The target was an HTH LytTR-type domain-containing protein from Fructilactobacillus sanfranciscensis.

Target sequence: MKVKFNIAKQFIEPFIQINAAQKSTELQQLAESIQKLTQEWIITGYQNRQQFVLSLPQIVRFYTEDGAVICETDNQHHYRIKERIYFLHNQLPKEMFLQISSAEIVNINKIDYFSLSKAGRYQINLTNGTLTCASRRFVKTIKEDLS

Starting minibinder sequence: QDVEVVSYEVRDGFATVRFRISPDFSRPEFVSFDGFAFLVFPDGDNVFVNLFRREPDGRYRPAPIDSVELDGRDVFVRFRLRRDDYRRFQ

Computed backbone of the complex, before any changes:
């Protein structure tokens, strides 16, 4: 496999992209090894028929819209994700990502604050200004509590 | 309840809260204790914790944790107290 550098000012955050005619077990294993070496968590996102490697720490949430899973970033860019919410929940670092409903996963490190409003809902404000609500079914509360 | 507060200690401006984890702990849980919310995560044999402090406006905001230590099914979470927090731990 050939390795090239593409150096330009617009690449403020460096990334690694694997270009191949087909996805293979060998390429998947290589991608996983690269993740380990960089000690960064990454995921593949899609926009305008192009593939992007996204750093997990820059992601604020994953949510479902019109049958597709969407990844939202710190700078409010949006990428389509091929994986379903249930699969993401099983694969994403549990210390970083919390499932808050059947259709949404938030980055815990991107919670600006949350409250239990007068309406009795978990209202979560994310650091990029996005507001969302958590289902009590997905976040169990113990007495005295966040009520 | 898969996570419960067992005891606590206040020393030198820090609180240490001891949690007991049930053997079948499998989902993240919020545990509220004296104006703090602890989000506790299982991860195999390990546990992760995030701390939130309830502010006067009723909102919970992230607060720093000094350390998290495991001893069997016990989790010890140590964090610094602000002056206003002391009356909660008398």
């Amino acid at each position: 496999m050939k390795v090239k550098f593409n150096i330009a000012k617009q690449f403020i955050e460096p990334f690694i992209q694997i270009n191949a005619a087909q996805k293979s077990t060998e390429l998947q294993q290589l991608a996983e090894s690269i993740q380990k070496l960089t000690q960064e968590w990454i995921i593949t996102g899609y926009q305008n028929r192009q593939q992007f490697v996204l750093s997990l720490p820059q992601i604020v949430r994953f949510y479902t819209e019109d049958g597709a899973v969407i990844c939202e970033t710190d700078n409010q860019h949006h990428y389509r994700i091929k994986e379903r919410i249930y699969f993401l929940h099983n694969q994403l670092p549990k210390e970083m990502f919390l499932q808050i409903s059947s259709a949404e996963i938030v980055n815990i490190n991107k919670i600006d604050y949350f409250s239990l409003s007068k309406a009795g809902r978990y209202q979560i404000n994310l650091t990029n200004g996005t507001l969302t609500c958590a289902s009590r079914r997905f976040v169990k509360t113990i007495k005295e509590d966040l009520s | 309840q898969d996570v419960e507060v067992v005891s606590y200690e206040v020393r030198d401006g820090f609180a240490t809260v001891r949690f007991r984890i049930s053997p079948d702990f499998s989902r993240p849980e919020f545990v509220s204790f004296d104006g703090f919310a602890f989000l506790v995560f299982p991860d195999g044999d390990n546990v992760f914790v995030n701390l939130f402090r309830r502010e006067p406006d009723g909102r919970y905001r992230p607060a720093p944790i000094d350390s998290v230590e495991l001893d069997g099914r016990d989790v010890f979470v140590r964090f610094r107290l602000r002056r206003d927090d002391y009356r909660r731990f008398q």

All structures and all effects on binding described here were computed rather than measured.

In our computational screen, N50I was predicted to leave binding about where it stood in the starting design. On strand 5 of the binder, N50 lay against the target's I108, and isoleucine did the same. A hydrophobic side chain is a natural partner for I108, but this one reached nothing new, and the starting design remained the running best.

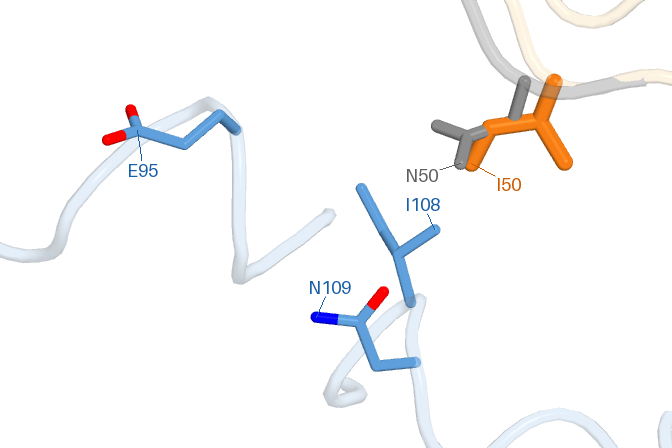
N50I, with the old side chain in gray, the new one in orange and target residues E95, I108 and N109 in blue. Only one of the repeated predictions is pictured each time, with dashes for its possible hydrogen bonds; some don't hold up in repeat predictions, and the text doesn't count them.

In silico, S32E raised the expected affinity for the target and became the running best. The serine, on binder strand 3, had only grazed the target from I142 to D145. Glutamate hydrogen-bonded to the target's Y122 and rested against K143, while its backbone paired with those of I142 and E144. Binder residues Q1 and V5 also gained contact with the target's E144, and Y8 with L146. The benefit may therefore have come from closer pairing of binder and target strands as well as from the side chain itself.

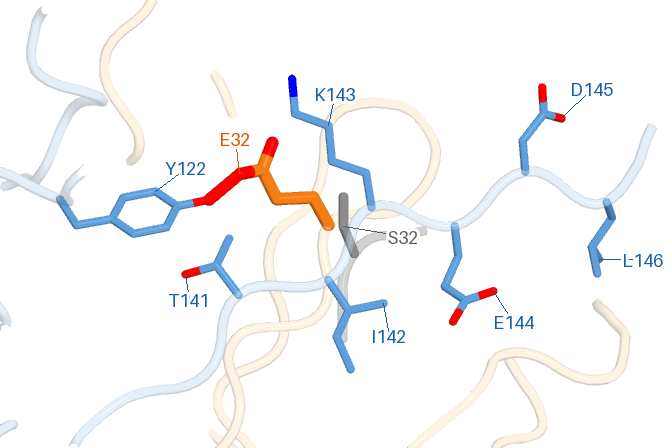
S32E beside the target's Y122 and the stretch from T141 to L146.

Binding-wise, the E32F variant was predicted to be improved, and it was carried forward. Phenylalanine gave up the hydrogen bond to the target's Y122 but preserved the backbone pairing with I142 and E144. Its ring settled among target residues F114, L116, Y122, T141 and K143. With aromatic and aliphatic groups lining this site, filling it with a nonpolar ring was probably worth more than the polar contact that glutamate had offered.

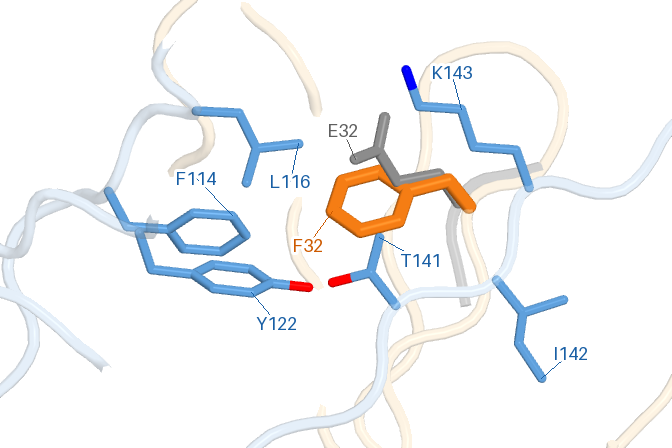
E32F among target residues F114, L116, Y122, T141, I142 and K143.

For F48H/R59I, the model expected binding to fall sharply, and neither substitution was kept. On binder strand 5, histidine stayed against the target's E95 as F48 had. On strand 6, isoleucine still touched the target's Y113 but could not make arginine's hydrogen bond to it. Elsewhere, the binder's V31 lost contact with E144, while its E29 gained a salt bridge to K140. The loss of the arginine was a plausible cause, although this design could not separate the two substitutions.

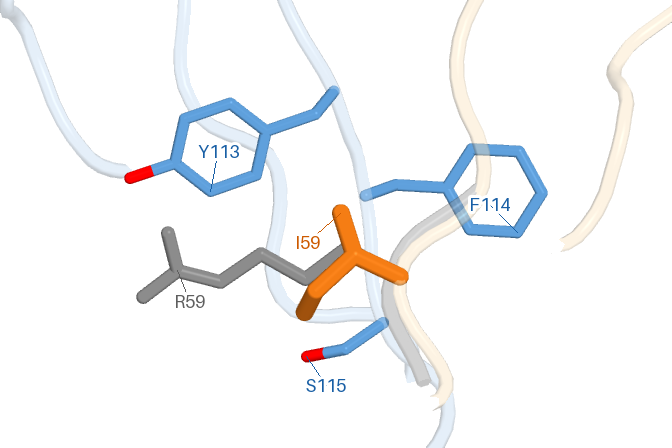
R59I, from the F48H/R59I design, with target residues Y113, F114 and S115.

The predicted consequence of R59Q alone was weakened binding, so arginine stayed. Glutamine remained against the target's Y113, but the hydrogen bond disappeared even though an amide can form one. This suggested that the position needed arginine's reach or charge, and that polarity alone was insufficient. New salt bridges from the binder's D2 and E29 to the target's K140 did not make up the difference.

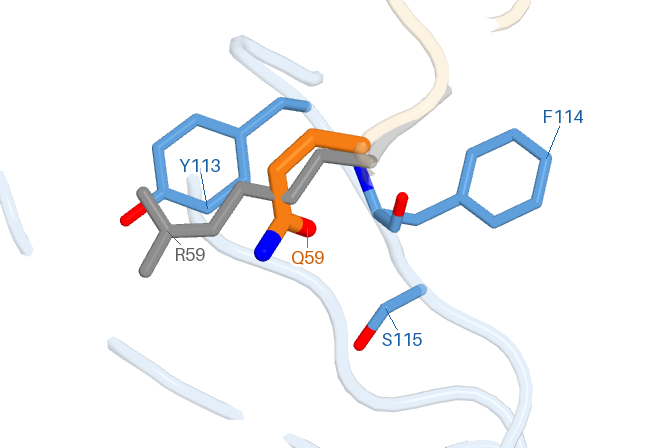
R59Q next to the target's Y113, F114 and S115.

Next to the running best, the R59E variant was predicted to bind the target far worse, and it was dropped. Like glutamine, glutamate kept the contact with the target's Y113 without the hydrogen bond. Contacts also shifted around the target's K140, which gained a salt bridge with the binder's D2 and a backbone hydrogen bond with P28, but came close to the positive charge of R27. The decline from arginine through glutamine to glutamate suggested a preference for positive charge at position 59, although no salt bridge was modelled there.

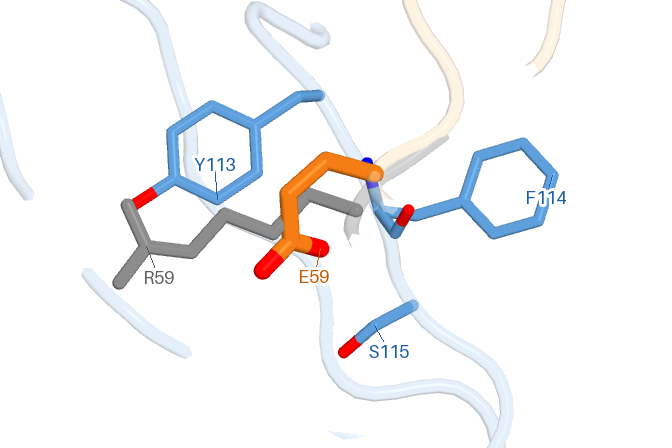
R59E alongside target residues Y113, F114 and S115.

In our computational screen, F33A was predicted to have little effect on binding, and the running best kept F33. Alanine at this strand 3 position still met the target's E144 and L146, so the ring appeared dispensable, unlike the useful bulk next door at position 32. Other contacts may have compensated: the binder's V17 reached L146, while P28 and E29 engaged the target's K140 through a backbone hydrogen bond and a salt bridge, respectively.

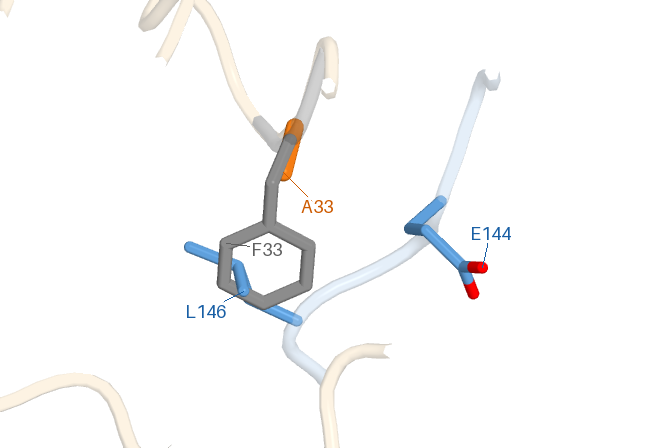
F33A with the target's E144 and L146.

In silico, Q1D did not appreciably alter the expected affinity and was not adopted. The binder's N-terminal glutamine had leaned on the target's I142 and hydrogen-bonded to E144, whereas aspartate retained only the I142 contact. Chain ends are often mobile and well solvated, which may explain why the hydrogen bond could be lost at little cost.

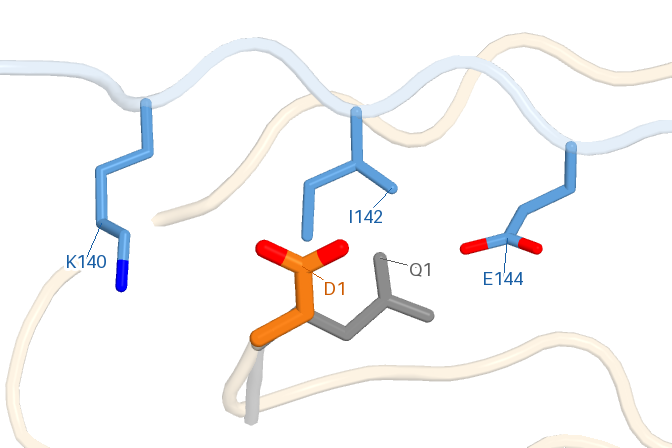
Q1D near target residues K140, I142 and E144.

Binding-wise, the R61Q variant was modelled as impaired, leaving the running best as it was. R61, on binder strand 6, had lain against the target's Y113, while the shorter glutamine only skimmed D112 and Y113. Arginine's long chain and flat guanidinium group suit an aromatic surface, and losing that contact probably explained the decline. A new salt bridge between the binder's D2 and the target's K140 did not rescue the design.

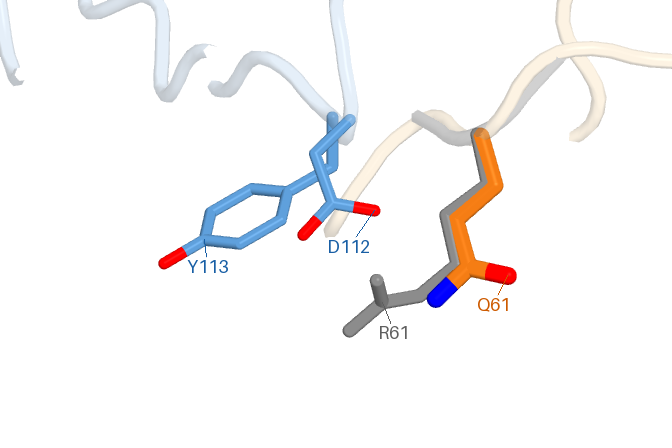
R61Q beside the target's D112 and Y113.

For E4R, the model expected binding to rise, and this design became the running best. Position 4, on binder strand 1, made only marginal contact with the target's E144 before and after, so direct contacts did not explain the gain. Replacing a negative charge with a positive one near that glutamate may have improved the longer-range electrostatics. The salt bridge from the binder's E29 to K140 also appeared, but it had done so in poorer designs too.

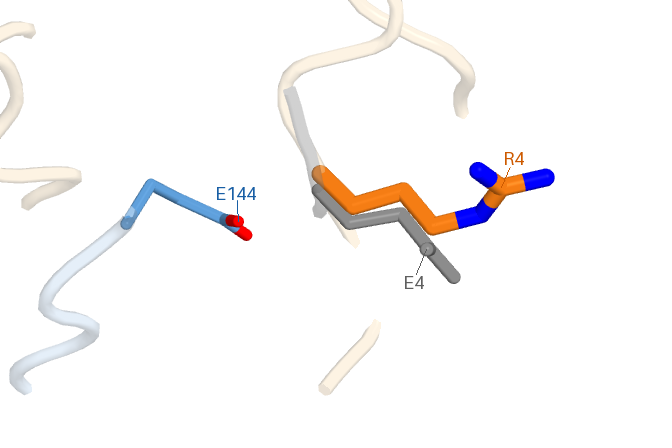
E4R with the target's E144.

The predicted consequence of P28G/F52Y was greatly weakened binding, and the pair was discarded. In a binder loop, P28 had rested on the target's L98; glycine lost that contact and merely brushed V139 and K140. On strand 5, F52 had touched the target's I111 and F114, but tyrosine held only F114, and the binder's nearby N50 came away from I108. A more flexible loop or a hydroxyl in a nonpolar patch could each have been costly, and neither was tested alone.

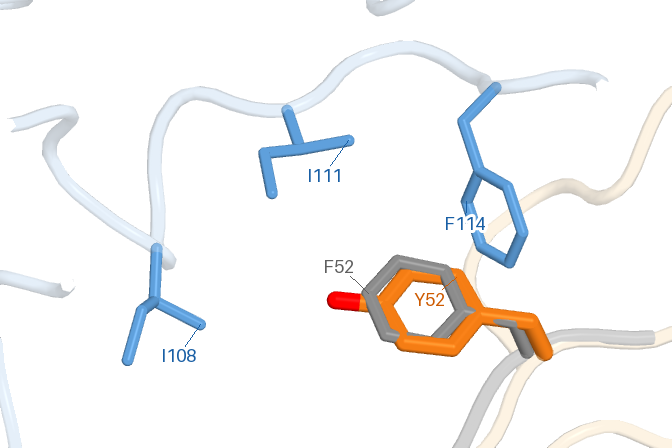
F52Y, from the P28G/F52Y design, with target residues I108, I111 and F114.

Next to the running best, the D34R/F41I variant was predicted to bind the target better, and both substitutions were carried forward. Position 34, in a binder loop, had no persistent contact with the target as either residue. On strand 4, F41 had lain against the target's K94, L98 and I108, whereas isoleucine only just reached K94 and I108. The contacts thus offered no explanation for the improvement. A more positive binder or relief of crowding at position 41 might have helped, but neither substitution could be credited separately.

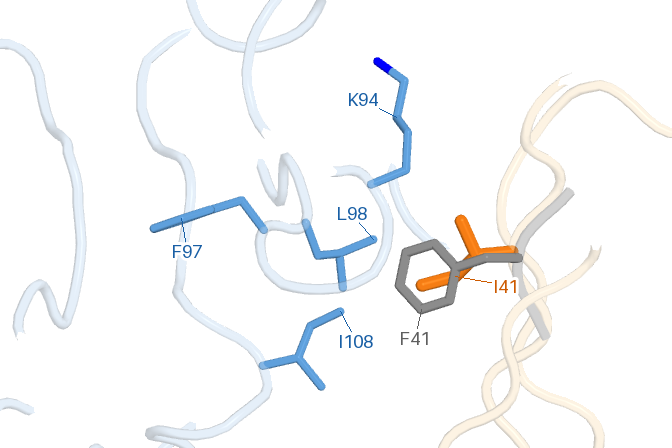
F41I, from the D34R/F41I design, with target residues K94, F97, L98 and I108.

In our computational screen, F52W was predicted to leave binding essentially unchanged, so F52 was retained. The larger ring on binder strand 5 stayed against the target's F114 and exchanged contact with I111 for contact with I108. Trading one isoleucine for another appeared to be an even exchange, with this nonpolar patch accepting either phenylalanine or tryptophan.

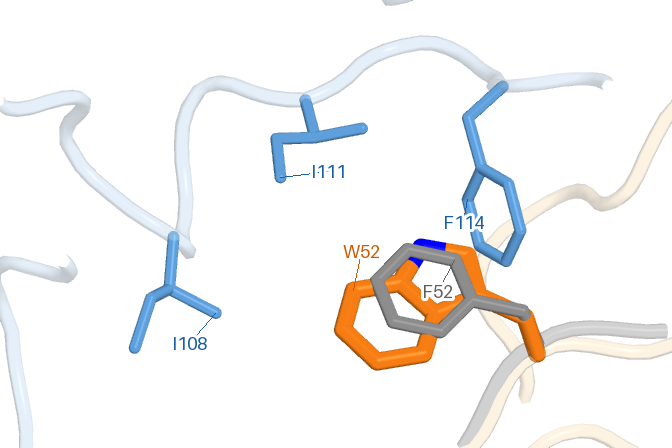
F52W beside the target's I108, I111 and F114.

In silico, Q1E left the expected affinity about the same and was set aside. Glutamate kept the contact with the target's I142, but the hydrogen bond to E144 gave way to a close approach of like charges. The binder's E29 also picked up contact with I142. Together with Q1D, this suggested that the N-terminal hydrogen bond contributed little.

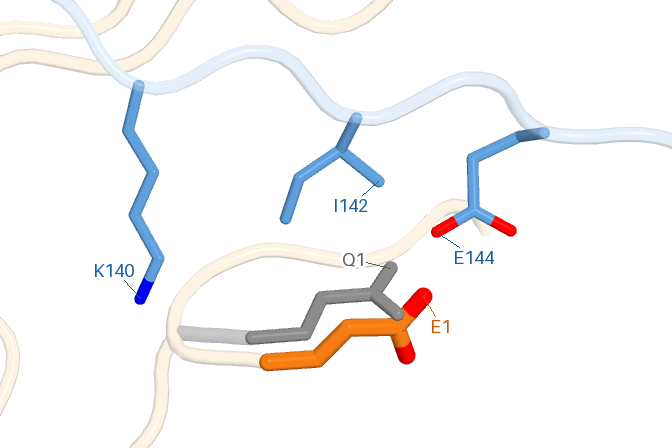
Q1E with target residues K140, I142 and E144.

Binding-wise, the V31W variant was computed to be roughly unchanged, and valine stayed. On binder strand 3, V31 had touched the target's E144, while tryptophan lay against I142 instead. The binder's A37 gained contact with F114, but its Q1 lost hold of I142 and E144, and its E29 lost the salt bridge to K140. The large ring seemed to redistribute contacts without a net benefit.

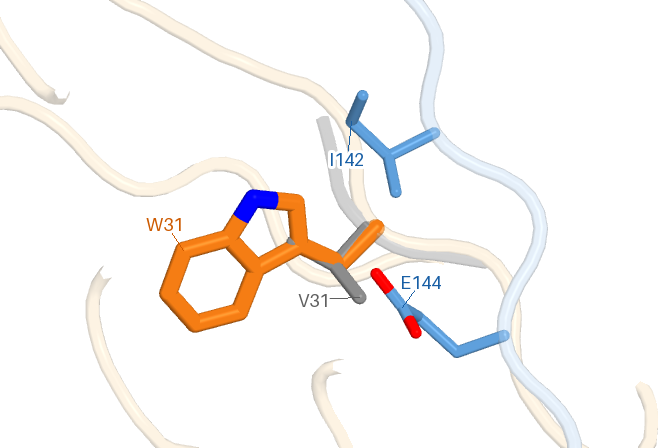
V31W next to the target's I142 and E144.

For I41M, the model expected binding to hold, and the running best kept isoleucine. The longer, more flexible methionine on binder strand 4 made firm contact with the target's I108, where isoleucine had only grazed K94 and I108. As with the earlier design that removed F41, more contact at this position did not go with better predicted binding.

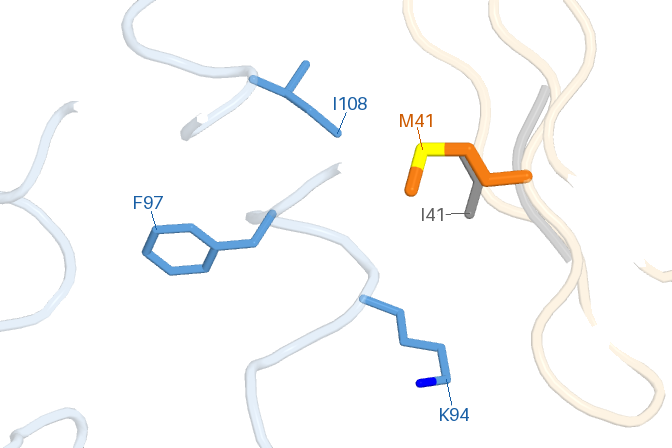
I41M near target residues K94, F97 and I108.

The predicted consequence of L39Y was preserved binding, with no change to the running best. Tyrosine on binder strand 4 covered the same target residues as leucine, L98 and I108. The binder's I41 gained contact with K94, while its P28 lost contact with L98. The site apparently had room for a ring, perhaps at the price of displacing a neighbor.

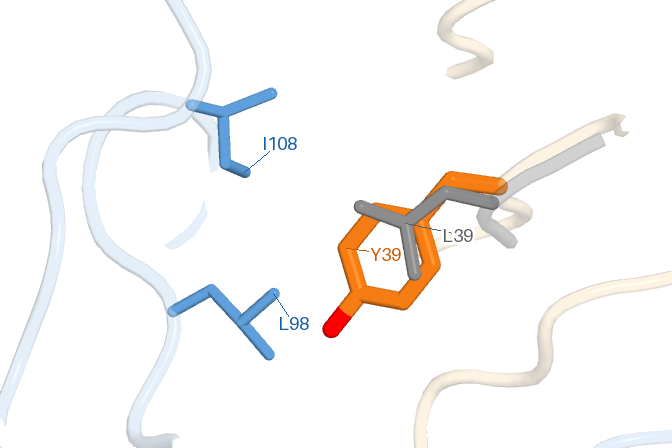
L39Y with the target's L98 and I108.

Next to the running best, the R59G/R61D variant was predicted to bind the target far worse and was rejected. In the running best, both strand 6 arginines lay against the target's Y113, and R61 formed a salt bridge with D112, although R59 no longer showed its earlier hydrogen bond. Glycine at 59 scarcely reached the target's F114 and S115, and aspartate at 61 only skimmed D112 and Y113. The binder's F33 also lost contact with E144. Uncovering Y113 and placing an acid near D112 probably both hurt, in line with the single substitutions at these positions, though their shares could not be separated.

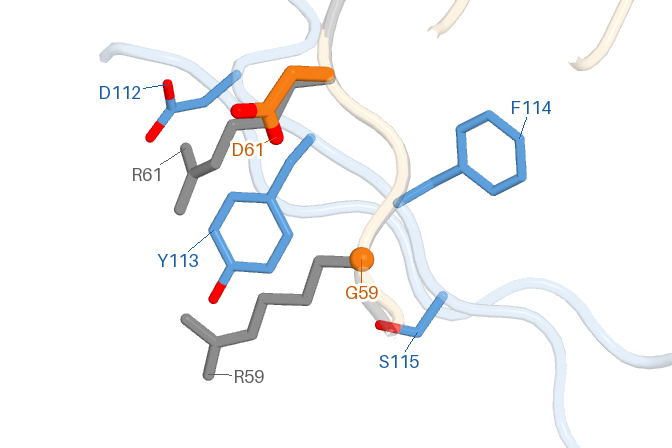
R59G and R61D with target residues D112, Y113, F114 and S115.

The best design overall carried E4R/S32F/D34R/F41I relative to the start. It was predicted to bind far better than the starting design, and its interface was modelled with confidence.

Final sequence: QDVRVVSYEVRDGFATVRFRISPDFSRPEFVFFRGFAFLVIPDGDNVFVNLFRREPDGRYRPAPIDSVELDGRDVFVRFRLRRDDYRRFQ

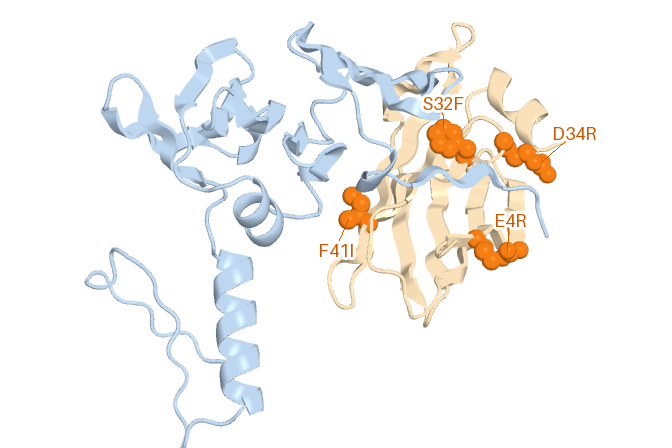
The whole final complex, with the target in pale blue, the binder in pale orange and the side chains that differ from the start as orange spheres.

Taken together, the predictions favored a binder that paired its strands with the target's backbone and covered the neighboring nonpolar surface. On binder strand 3, F30 and F32 made backbone hydrogen bonds along the target's K140, I142 and E144, and on strand 6, Y60 paired with F114. F30 and Y60 were never varied, so their importance was inferred from contacts alone. At position 32, phenylalanine did better than glutamate, and glutamate better than serine, pointing to a large nonpolar side chain for the site formed by the target's F114, L116 and Y122. At binder positions 59 and 61, beside the target's Y113 and D112, arginine was favored over every replacement tried.

The predictions also favored arginine over glutamate at binder position 4, and R34 with I41 as a pair, for reasons the contacts left open. Binder positions 1, 31, 33, 39 and 50 tolerated the substitutions tried without gaining from them, as did position 41 with methionine and position 52 with tryptophan. The changes to avoid were shorter neutral or acidic side chains in place of the strand 6 arginines, and the combination P28G/F52Y, which gave up nonpolar contact with the target's L98 and I111. Extra salt bridges to the target's K140 were a poor guide, since they appeared whether predicted binding rose, held or fell.